# Mutations in a nanobody designed against an SCP2 domain-containing protein from Rhodococcus opacus

Target: MSLSFFSQEWCDAAKAVVNANEEMQRGFDDPASFTNRMALGTLDRDDLITHVEWKAGQIVSWTPAQSYDDDLFLIVGAALPTWRECADGVSEGKKLLMAGRLKLVKGPLAAAISNADALNSFLRSWGQIDTDWNV

Starting nanobody (both chains numbered sequentially): QVQLVETGGGLVQPGGSLKLSCAASGSGSPGFDPGWYRQAPGKQRELVATMYDDGGTFSEDSVKGRFTISRDNAKNTVYLQMNSLKPEDTAVYYCNAAFYGGGITDYWGQGTQVTVSS

Predicted starting complex, target first:
Amino acid sequence: MSLSFFSQEWCDAAKAVVNANEEMQRGFDDPASFTNRMALGTLDRDDLITHVEWKAGQIVSWTPAQSYDDDLFLIVGAALPTWRECADGVSEGKKLLMAGRLKLVKGPLAAAISNADALNSFLRSWGQIDTDWNV
Amino acid sequence: QVQLVETGGGLVQPGGSLKLSCAASGSGSPGFDPGWYRQAPGKQRELVATMYDDGGTFSEDSVKGRFTISRDNAKNTVYLQMNSLKPEDTAVYYCNAAFYGGGITDYWGQGTQVTVSS
Repeated sequence: MSLSFFSQEWCDAAKAVVNANEEMQRGFDDPASFTNRMALGTLDRDDLITHVEWKAGQIVSWTPAQSYDDDLFLIVGAALPTWRECADGVSEGKKLLMAGRLKLVKGPLAAAISNADALNSFLRSWGQIDTDWNV
Repeated sequence: QVQLVETGGGLVQPGGSLKLSCAASGSGSPGFDPGWYRQAPGKQRELVATMYDDGGTFSEDSVKGRFTISRDNAKNTVYLQMNSLKPEDTAVYYCNAAFYGGGITDYWGQGTQVTVSS
């Protein structure tokens, strides 16, 4: 059975897949220092928000949210079809940032660029999840 | 609802300068991270420069040292100072801002043409 995109069940599956991704680990500028809380949101969809907590390049918590917390290091947004393109491996996250289709709505773009290989691997690994995109 | 209007484009010779303005109007939230993008004929739109919420800035490698983004909060206006212009800078320049509150909403201006030729 497919998992609804950004549901708690989806986030649990995604966390497991991402934390097992060695290519992503090699893509970080410095994985030992990548410790923060961030959000992934969806353009014009306030029902499709998740918070991700990172510790030393590993996800320790990934949960759906009703809003954005005040203390987030990064907020990244995209339209739902753009999230799907990333998961399907059709588009690279760095290229989507440069085109304005993947939005860094809060936080330093330079930090996202320095970890661009990790970002690409992170989003591509979502393709291992049997996702229901009809959300 | 936010509206973004770009001005300051035009025709300029190589080596010249232009200053683009992006005026924001309507109801908005503090913490907009504005950016300038450009799209040349036959190419994908690309980020040119952006400001972070901490006051820092980023410029794409091909324009570093030549283009500077700045903001006048009293006028609700974002600027792009473009110096040492090259024919490769010819494009439509777009202002962009994203608002986050109960969701993410993306605003784009209609664009202003910059043409660099002799």

All structures and effects on binding were computational predictions, not measurements.

## Step 1: N96D+D106A

With N96D+D106A engineered into CDR3, the target was predicted to find the binder a looser partner. Asp106 had formed a salt bridge with target Lys103 and rested against target Leu43, whereas Ala106 only grazed them. Asp96 replaced the hydrogen bond from Asn96 to that lysine with a salt bridge, but relocating the charge apparently did not compensate.

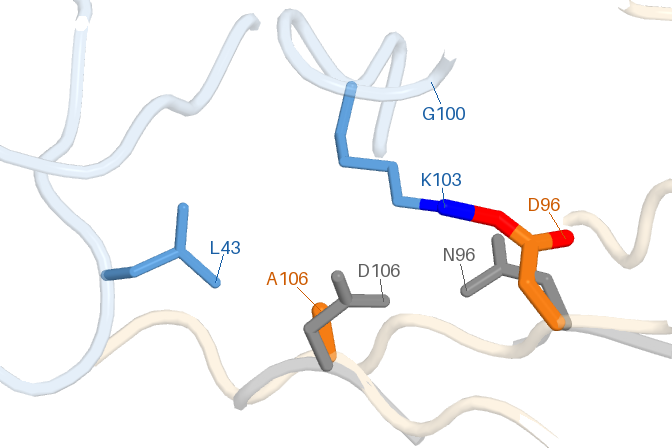
N96D+D106A near target Leu43, Gly100 and Lys103, with old side chains gray, new ones orange and target residues blue. Dashes in these pictures mark polar contacts in a single prediction; the text follows the consensus of the predictions, so the two can differ.

## Step 2: Y100L+I104R

Versus the current lead, still the starting design, Y100L+I104R was predicted to be a far weaker binder. No reliable complex was obtained. In CDR3, Tyr100 had covered target Ile75, Val105 and Lys106, and Ile104 had lain against target Gly41, Leu43, Tyr68 and Val105. Arginine plausibly suited this largely nonpolar surface poorly, although the leucine may also have contributed.

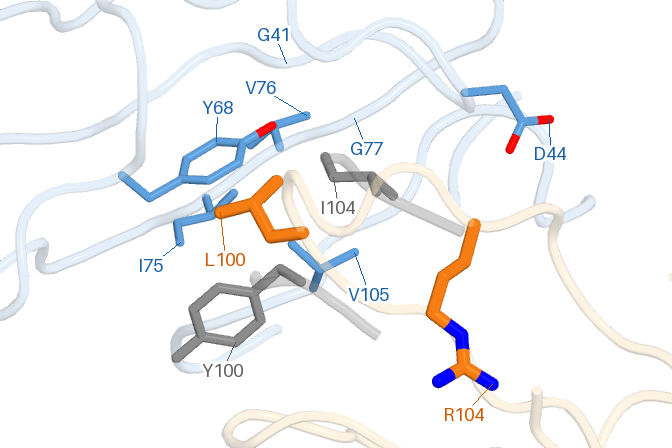
Y100L+I104R laid onto the earlier pose, near target Gly41, Tyr68, Ile75 and Val105.

## Step 3: G31F+T105D

When G31F+T105D was introduced, predicted affinity fell. Neither glycine nor phenylalanine at CDR1 position 31 made steady contact. In CDR3, Thr105 had just brushed target Asp44, and Asp105 put a negative charge beside that carboxylate, suggesting repulsion. Binder Asp33 gained contact with target Leu104, while binder Tyr100 lost target Lys106.

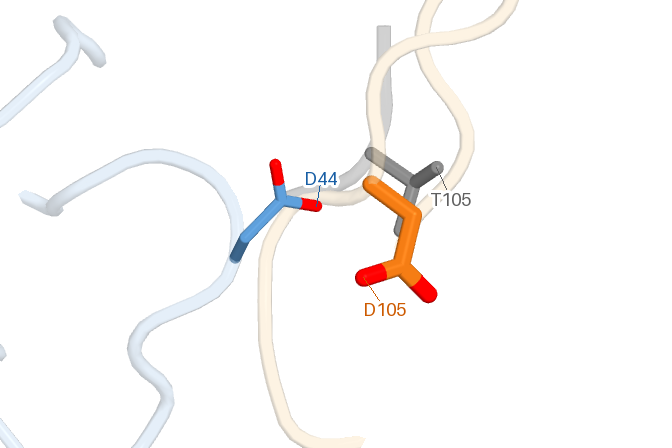
T105D beside target Asp44.

## Step 4: I104F+D106E

With I104F+D106E, the target was expected to find the binder an essentially unchanged partner. Phe104 kept the isoleucine's backbone hydrogen bond to target Asp44 and extended to target Thr42, Gly77, Ala78 and Lys103. Glu106 preserved the salt bridge with Lys103, so the longer acid appeared tolerable. The contacts did not explain why broader packing brought no gain.

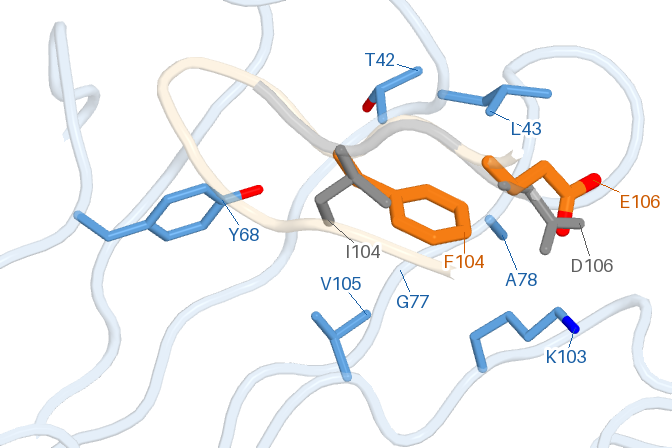
I104F+D106E among target Thr42, Leu43, Gly77, Ala78 and Lys103.

## Step 5: Y100R+D106G

Against the current lead, Y100R+D106G was modelled as a much weaker binder. Its placement on the target was unresolved. The pair removed both the aromatic ring lying on target Ile75 and Val105 and the acid paired with target Lys103. Arg100 may also have been unwelcome near target Lys106.

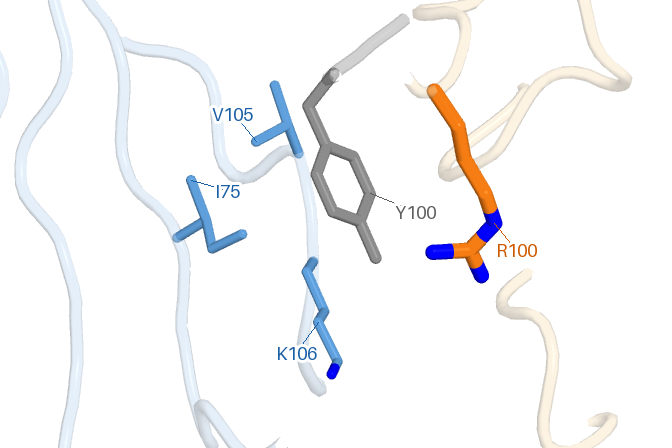
Y100R laid onto the earlier pose, near target Ile75, Val105 and Lys106.

## Step 6: G101P+D106Y

When G101P+D106Y was placed in CDR3, predicted affinity dropped steeply. No dependable binding mode emerged. Tyrosine could not reproduce the salt bridge from Asp106 to target Lys103. Gly101 had scarcely contacted target Tyr68, but proline restricts the backbone and may have distorted the loop.

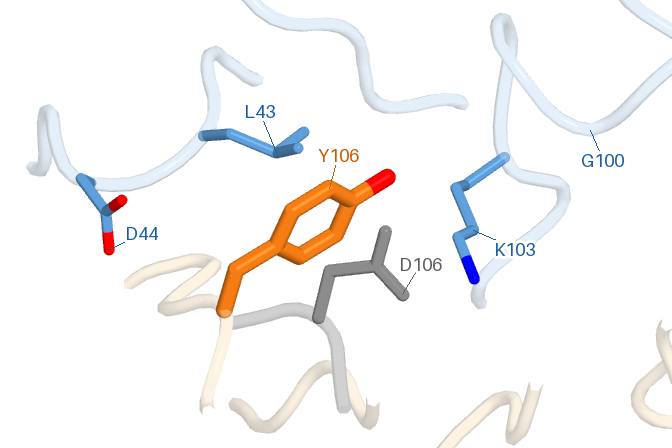
D106Y near target Leu43, Asp44, Gly100 and Lys103.

## Step 7: G31F+T105R

With G31F+T105R, the target was predicted to find the binder a tighter partner, and this variant became the current lead. Phe31 again made no steady contact. Arg105 formed salt bridges with target Asp44 and Asp46, although binder Tyr100 lost its grip on target Ile75 and Lys106. Step 3 shared G31F, so the opposite outcomes pointed to position 105, where positive charge complemented the target's acidic loop.

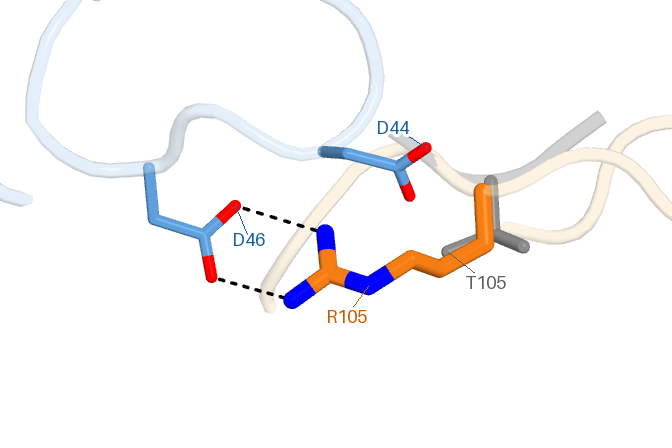
T105R beside target Asp44 and Asp46.

## Step 8: Y52F+Y100M

Versus the new lead, Y52F+Y100M was predicted to be about as good a binder and was not retained. In CDR2, Phe52 kept the tyrosine's contact with target Leu109 and added Leu97 and Met98. Met100 settled on target Tyr68 and Val105, where this lead's Tyr100 had no stable hold. Losses elsewhere, including the bridge from binder Arg105 to target Asp44, may have offset these gains.

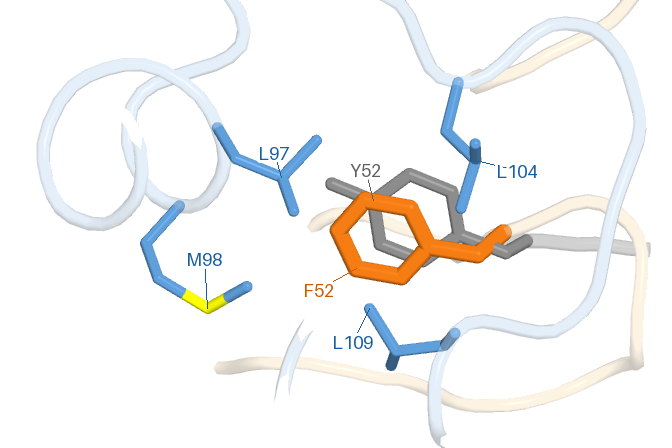
Y52F near target Leu97, Met98, Leu104 and Leu109.

## Step 9: Y52P+D106T

When Y52P+D106T was introduced, computed affinity declined. Pro52 still touched target Leu109, as tyrosine had. Thr106 hydrogen-bonded to target Asp44 but gave up the salt bridge to target Lys103, and binder Arg105 lost its bridge to Asp44. A neutral hydrogen bond seemed a poor exchange for these charge pairs, though proline may also have strained CDR2.

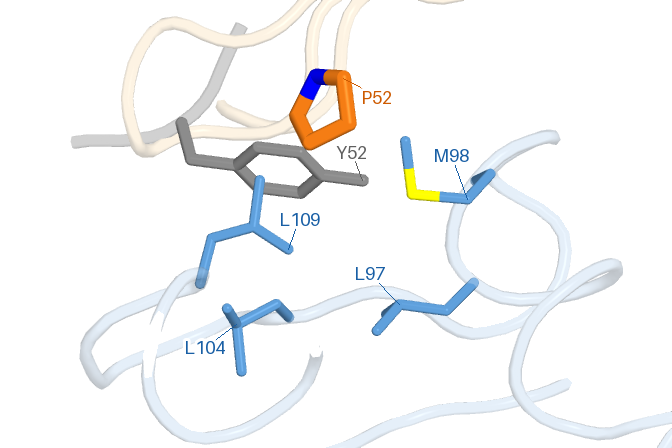
Y52P near target Leu97, Met98, Leu104 and Leu109.

## Step 10: Y52F+Y100K

With Y52F+Y100K, the target was expected to hold the binder more loosely. Phe52 only maintained the existing contact with target Leu109, while Lys100 lay on target Ile75 and Val105. This variant differed from that of step 8 only at position 100, suggesting that a charged side chain suited the hydrophobic patch less well than methionine.

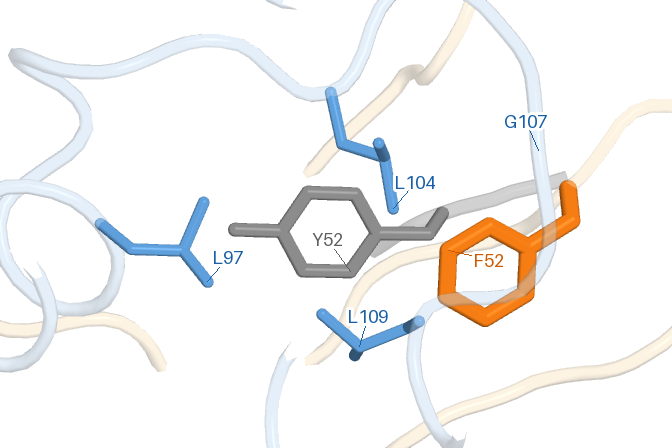
Y52F near target Leu97, Leu104, Gly107 and Leu109.

## Step 11: Y100F+G103N

Relative to the current lead, Y100F+G103N was predicted to be the weaker binder. Phe100 gained contact with target Tyr68, Ile75 and Val105. In CDR3, Asn103 pressed against target Asp44 and Asp46, whereas glycine had only skirted Asp46 and Tyr68. Binder Arg105 lost its bridge to Asp46, so the added side chain may have crowded the acidic loop.

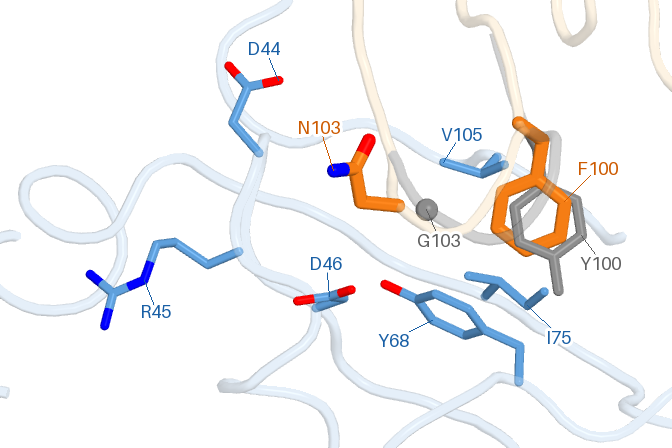
Y100F+G103N near target Asp44, Asp46, Tyr68, Ile75 and Val105.

## Step 12: D33R+I104F

When D33R+I104F was introduced, predicted affinity rose sharply, making this the current lead. In CDR1, Asp33 had simply rested on target Leu104. Arg33 hydrogen-bonded to the target backbone at Leu104 and Gly107 and lay against Val105. Phe104 again reached target Thr42, Gly77, Ala78 and Lys103, and the binder's framework Gln44 and Arg45 gained hydrogen bonds to the target backbone at Lys95 and Ala99, respectively. I104F had brought no gain alongside D106E, so the benefit may have depended on Arg33 or the changed background.

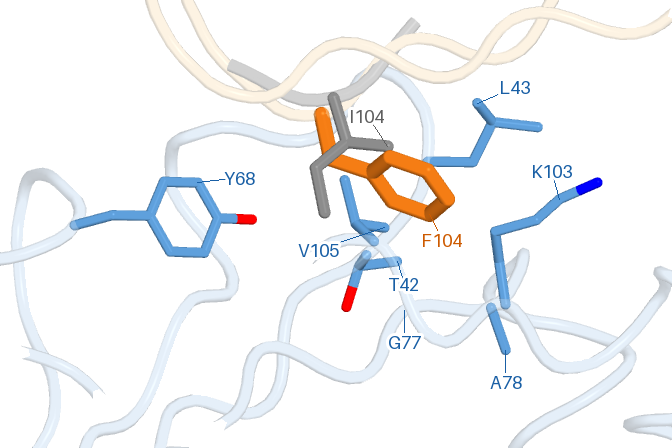
I104F among target Thr42, Leu43, Gly77, Ala78, Lys103 and Val105.

## Step 13: Y100Q+F104S

With Y100Q+F104S, the target was predicted to find the binder a far looser partner. The complex could not be modelled convincingly. In this lead, Tyr100 covered target Tyr68, Ile75, Val105 and Lys106, beside the surface occupied by binder Phe104. Replacing both rings with smaller polar groups presumably removed much of the interface's hydrophobic core.

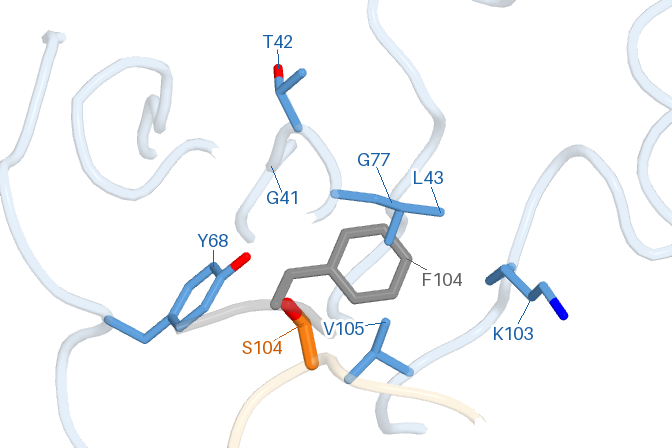
F104S near target Thr42, Leu43, Gly77 and Val105.

## Step 14: R33W+G103H

Versus the current lead, R33W+G103H was computed to be a far weaker binder. Trp33 lay on target Leu104 and Val105 without the arginine's hydrogen bonds to the backbone, and His103 hydrogen-bonded to target Asp46. The binder shifted, gaining CDR2 contacts but losing framework contacts with target Lys95 and Ala99. Either bulky ring could have displaced it.

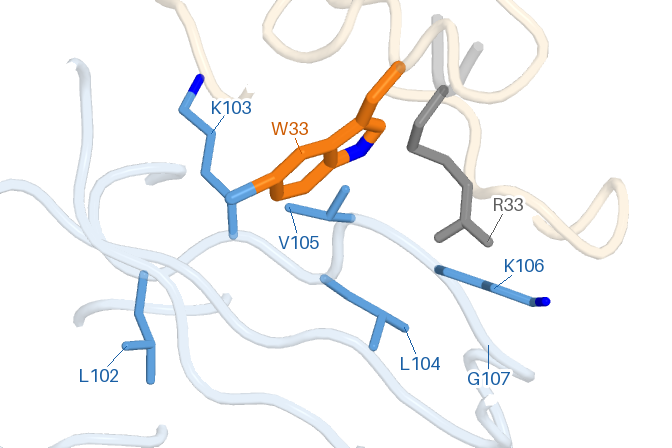
R33W along target Lys103, Leu104, Val105 and Gly107.

## Step 15: F99I+Y100W

When F99I+Y100W was put into CDR3, predicted affinity held roughly steady, and the lead was kept. Ile99, like Phe99, was only marginally in contact with target Val105. Trp100 stayed on target Ile75 but exchanged Tyr68, Val105 and Lys106 for Ala39, Gly41 and Ile49, apparently trading one patch for a comparable one.

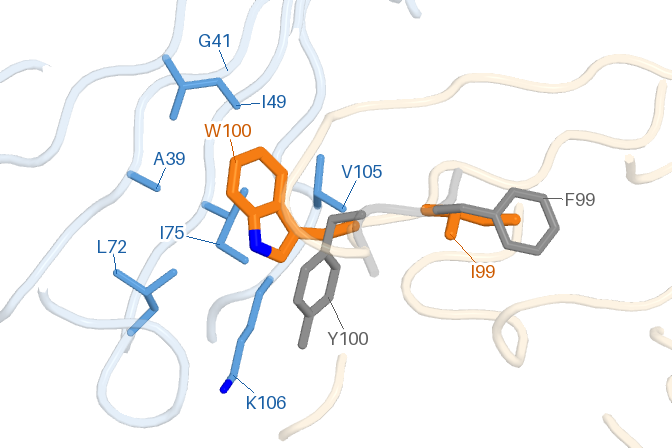
F99I+Y100W near target Ala39, Gly41, Ile49, Ile75 and Val105.

## Step 16: G103M+F104I

With G103M+F104I, the target was expected to find the binder a much looser partner. Restored Ile104 kept the backbone bond to target Asp44 but relinquished target Thr42, Gly77, Ala78, Lys103 and Val105. Met103 placed a nonpolar chain against target Asp46, and framework contacts with target Lys95, Ala99 and Gly100 were lost. The result was consistent with a preference for phenylalanine at 104, glycine at 103, or both.

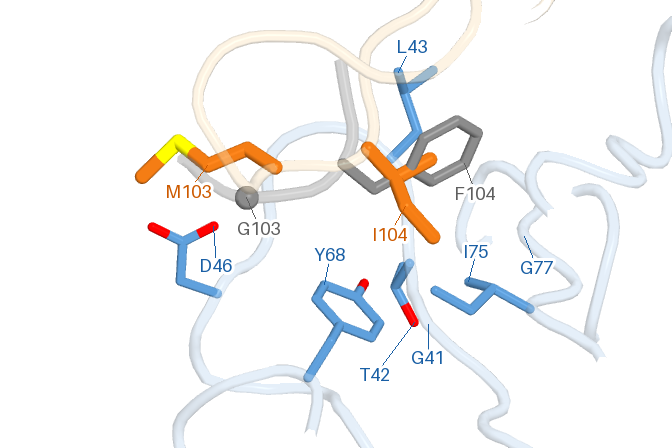
G103M+F104I near target Gly41, Leu43, Asp46 and Tyr68.

## Step 17: F32D+P34M

Against the current lead, F32D+P34M was predicted to be the stronger binder and replaced it. Neither original CDR1 residue had made steady contact. Asp32 merely grazed target Val105, and Met34 had no stable partner. The effect was probably indirect, through reshaping of CDR1. Binder Tyr52 gained a hydrogen bond to the backbone of target Leu104 and contact with Val105, while binder Arg33 moved from target Val105 and Gly107 toward Lys103.

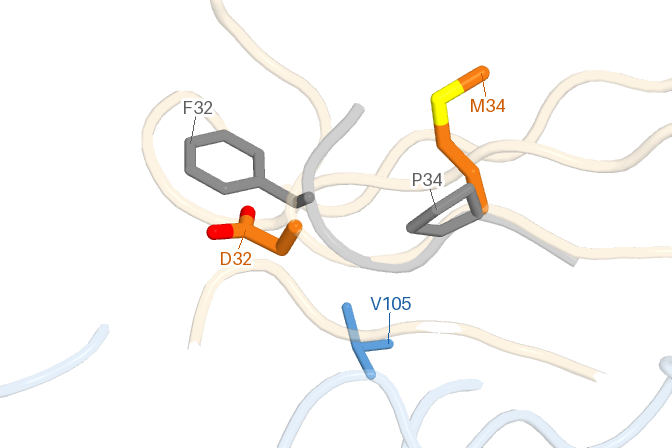
F32D+P34M near target Val105.

## Step 18: G103R+D106Y

When G103R+D106Y was introduced, predicted affinity fell steeply, and the lead was unchanged. No credible bound arrangement was found. Tyr106 again removed the acid that had paired with target Lys103. Arg103 might have been expected to complement target Asp46, but every replacement of binder Gly103 had accompanied a loss, hinting at limited room or a need for flexibility.

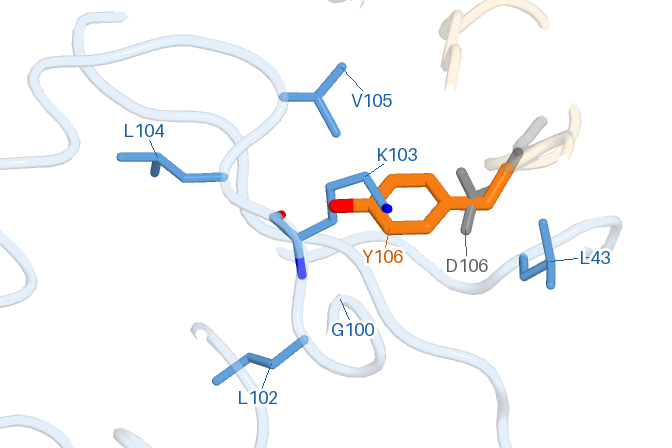
D106Y laid onto the earlier pose, near target Leu43, Gly100 and Lys103.

## Final design and target preferences

The best design came from step 17 and carried G31F+F32D+D33R+P34M+I104F+T105R. It had a confidently modelled interface and was predicted to bind far better than the starting nanobody.

Final sequence: QVQLVETGGGLVQPGGSLKLSCAASGSGSPFDRMGWYRQAPGKQRELVATMYDDGGTFSEDSVKGRFTISRDNAKNTVYLQMNSLKPEDTAVYYCNAAFYGGGFRDYWGQGTQVTVSS

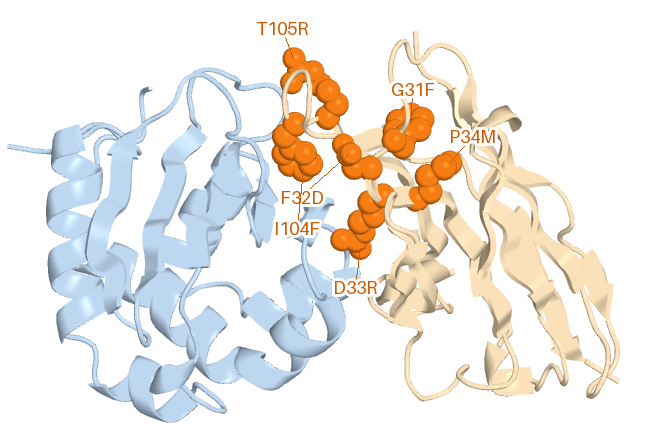
The final complex, with the target pale blue, the binder pale orange and side chains differing from the start as orange spheres.

The predictions favored a hydrophobic CDR3 core flanked by complementary charges, although paired mutations left most individual contributions uncertain. Binder Phe104 covered the target surface around Leu43, Gly77 and Val105. Position 100 suited a large uncharged residue near target Ile75 and Val105, with tryptophan and methionine appearing tolerable in place of tyrosine. Position 105 favored arginine facing target Asp44 and Asp46, and position 106 an acid facing target Lys103, which also hydrogen-bonded to binder Asn96.

Outside CDR3, the favored design used Arg33 and Tyr52 to hydrogen-bond to the backbone of target Leu104, and Phe58 to cover target Leu109, Ala110 and Ile113. Its framework Tyr37, Gln44, Arg45, Leu47 and Trp108 engaged the target between Lys95 and Gly100. The predictions argued against an acid at binder position 105, loss of the acid at 106, charged or small polar residues at 100 and 104, and replacement of Gly103.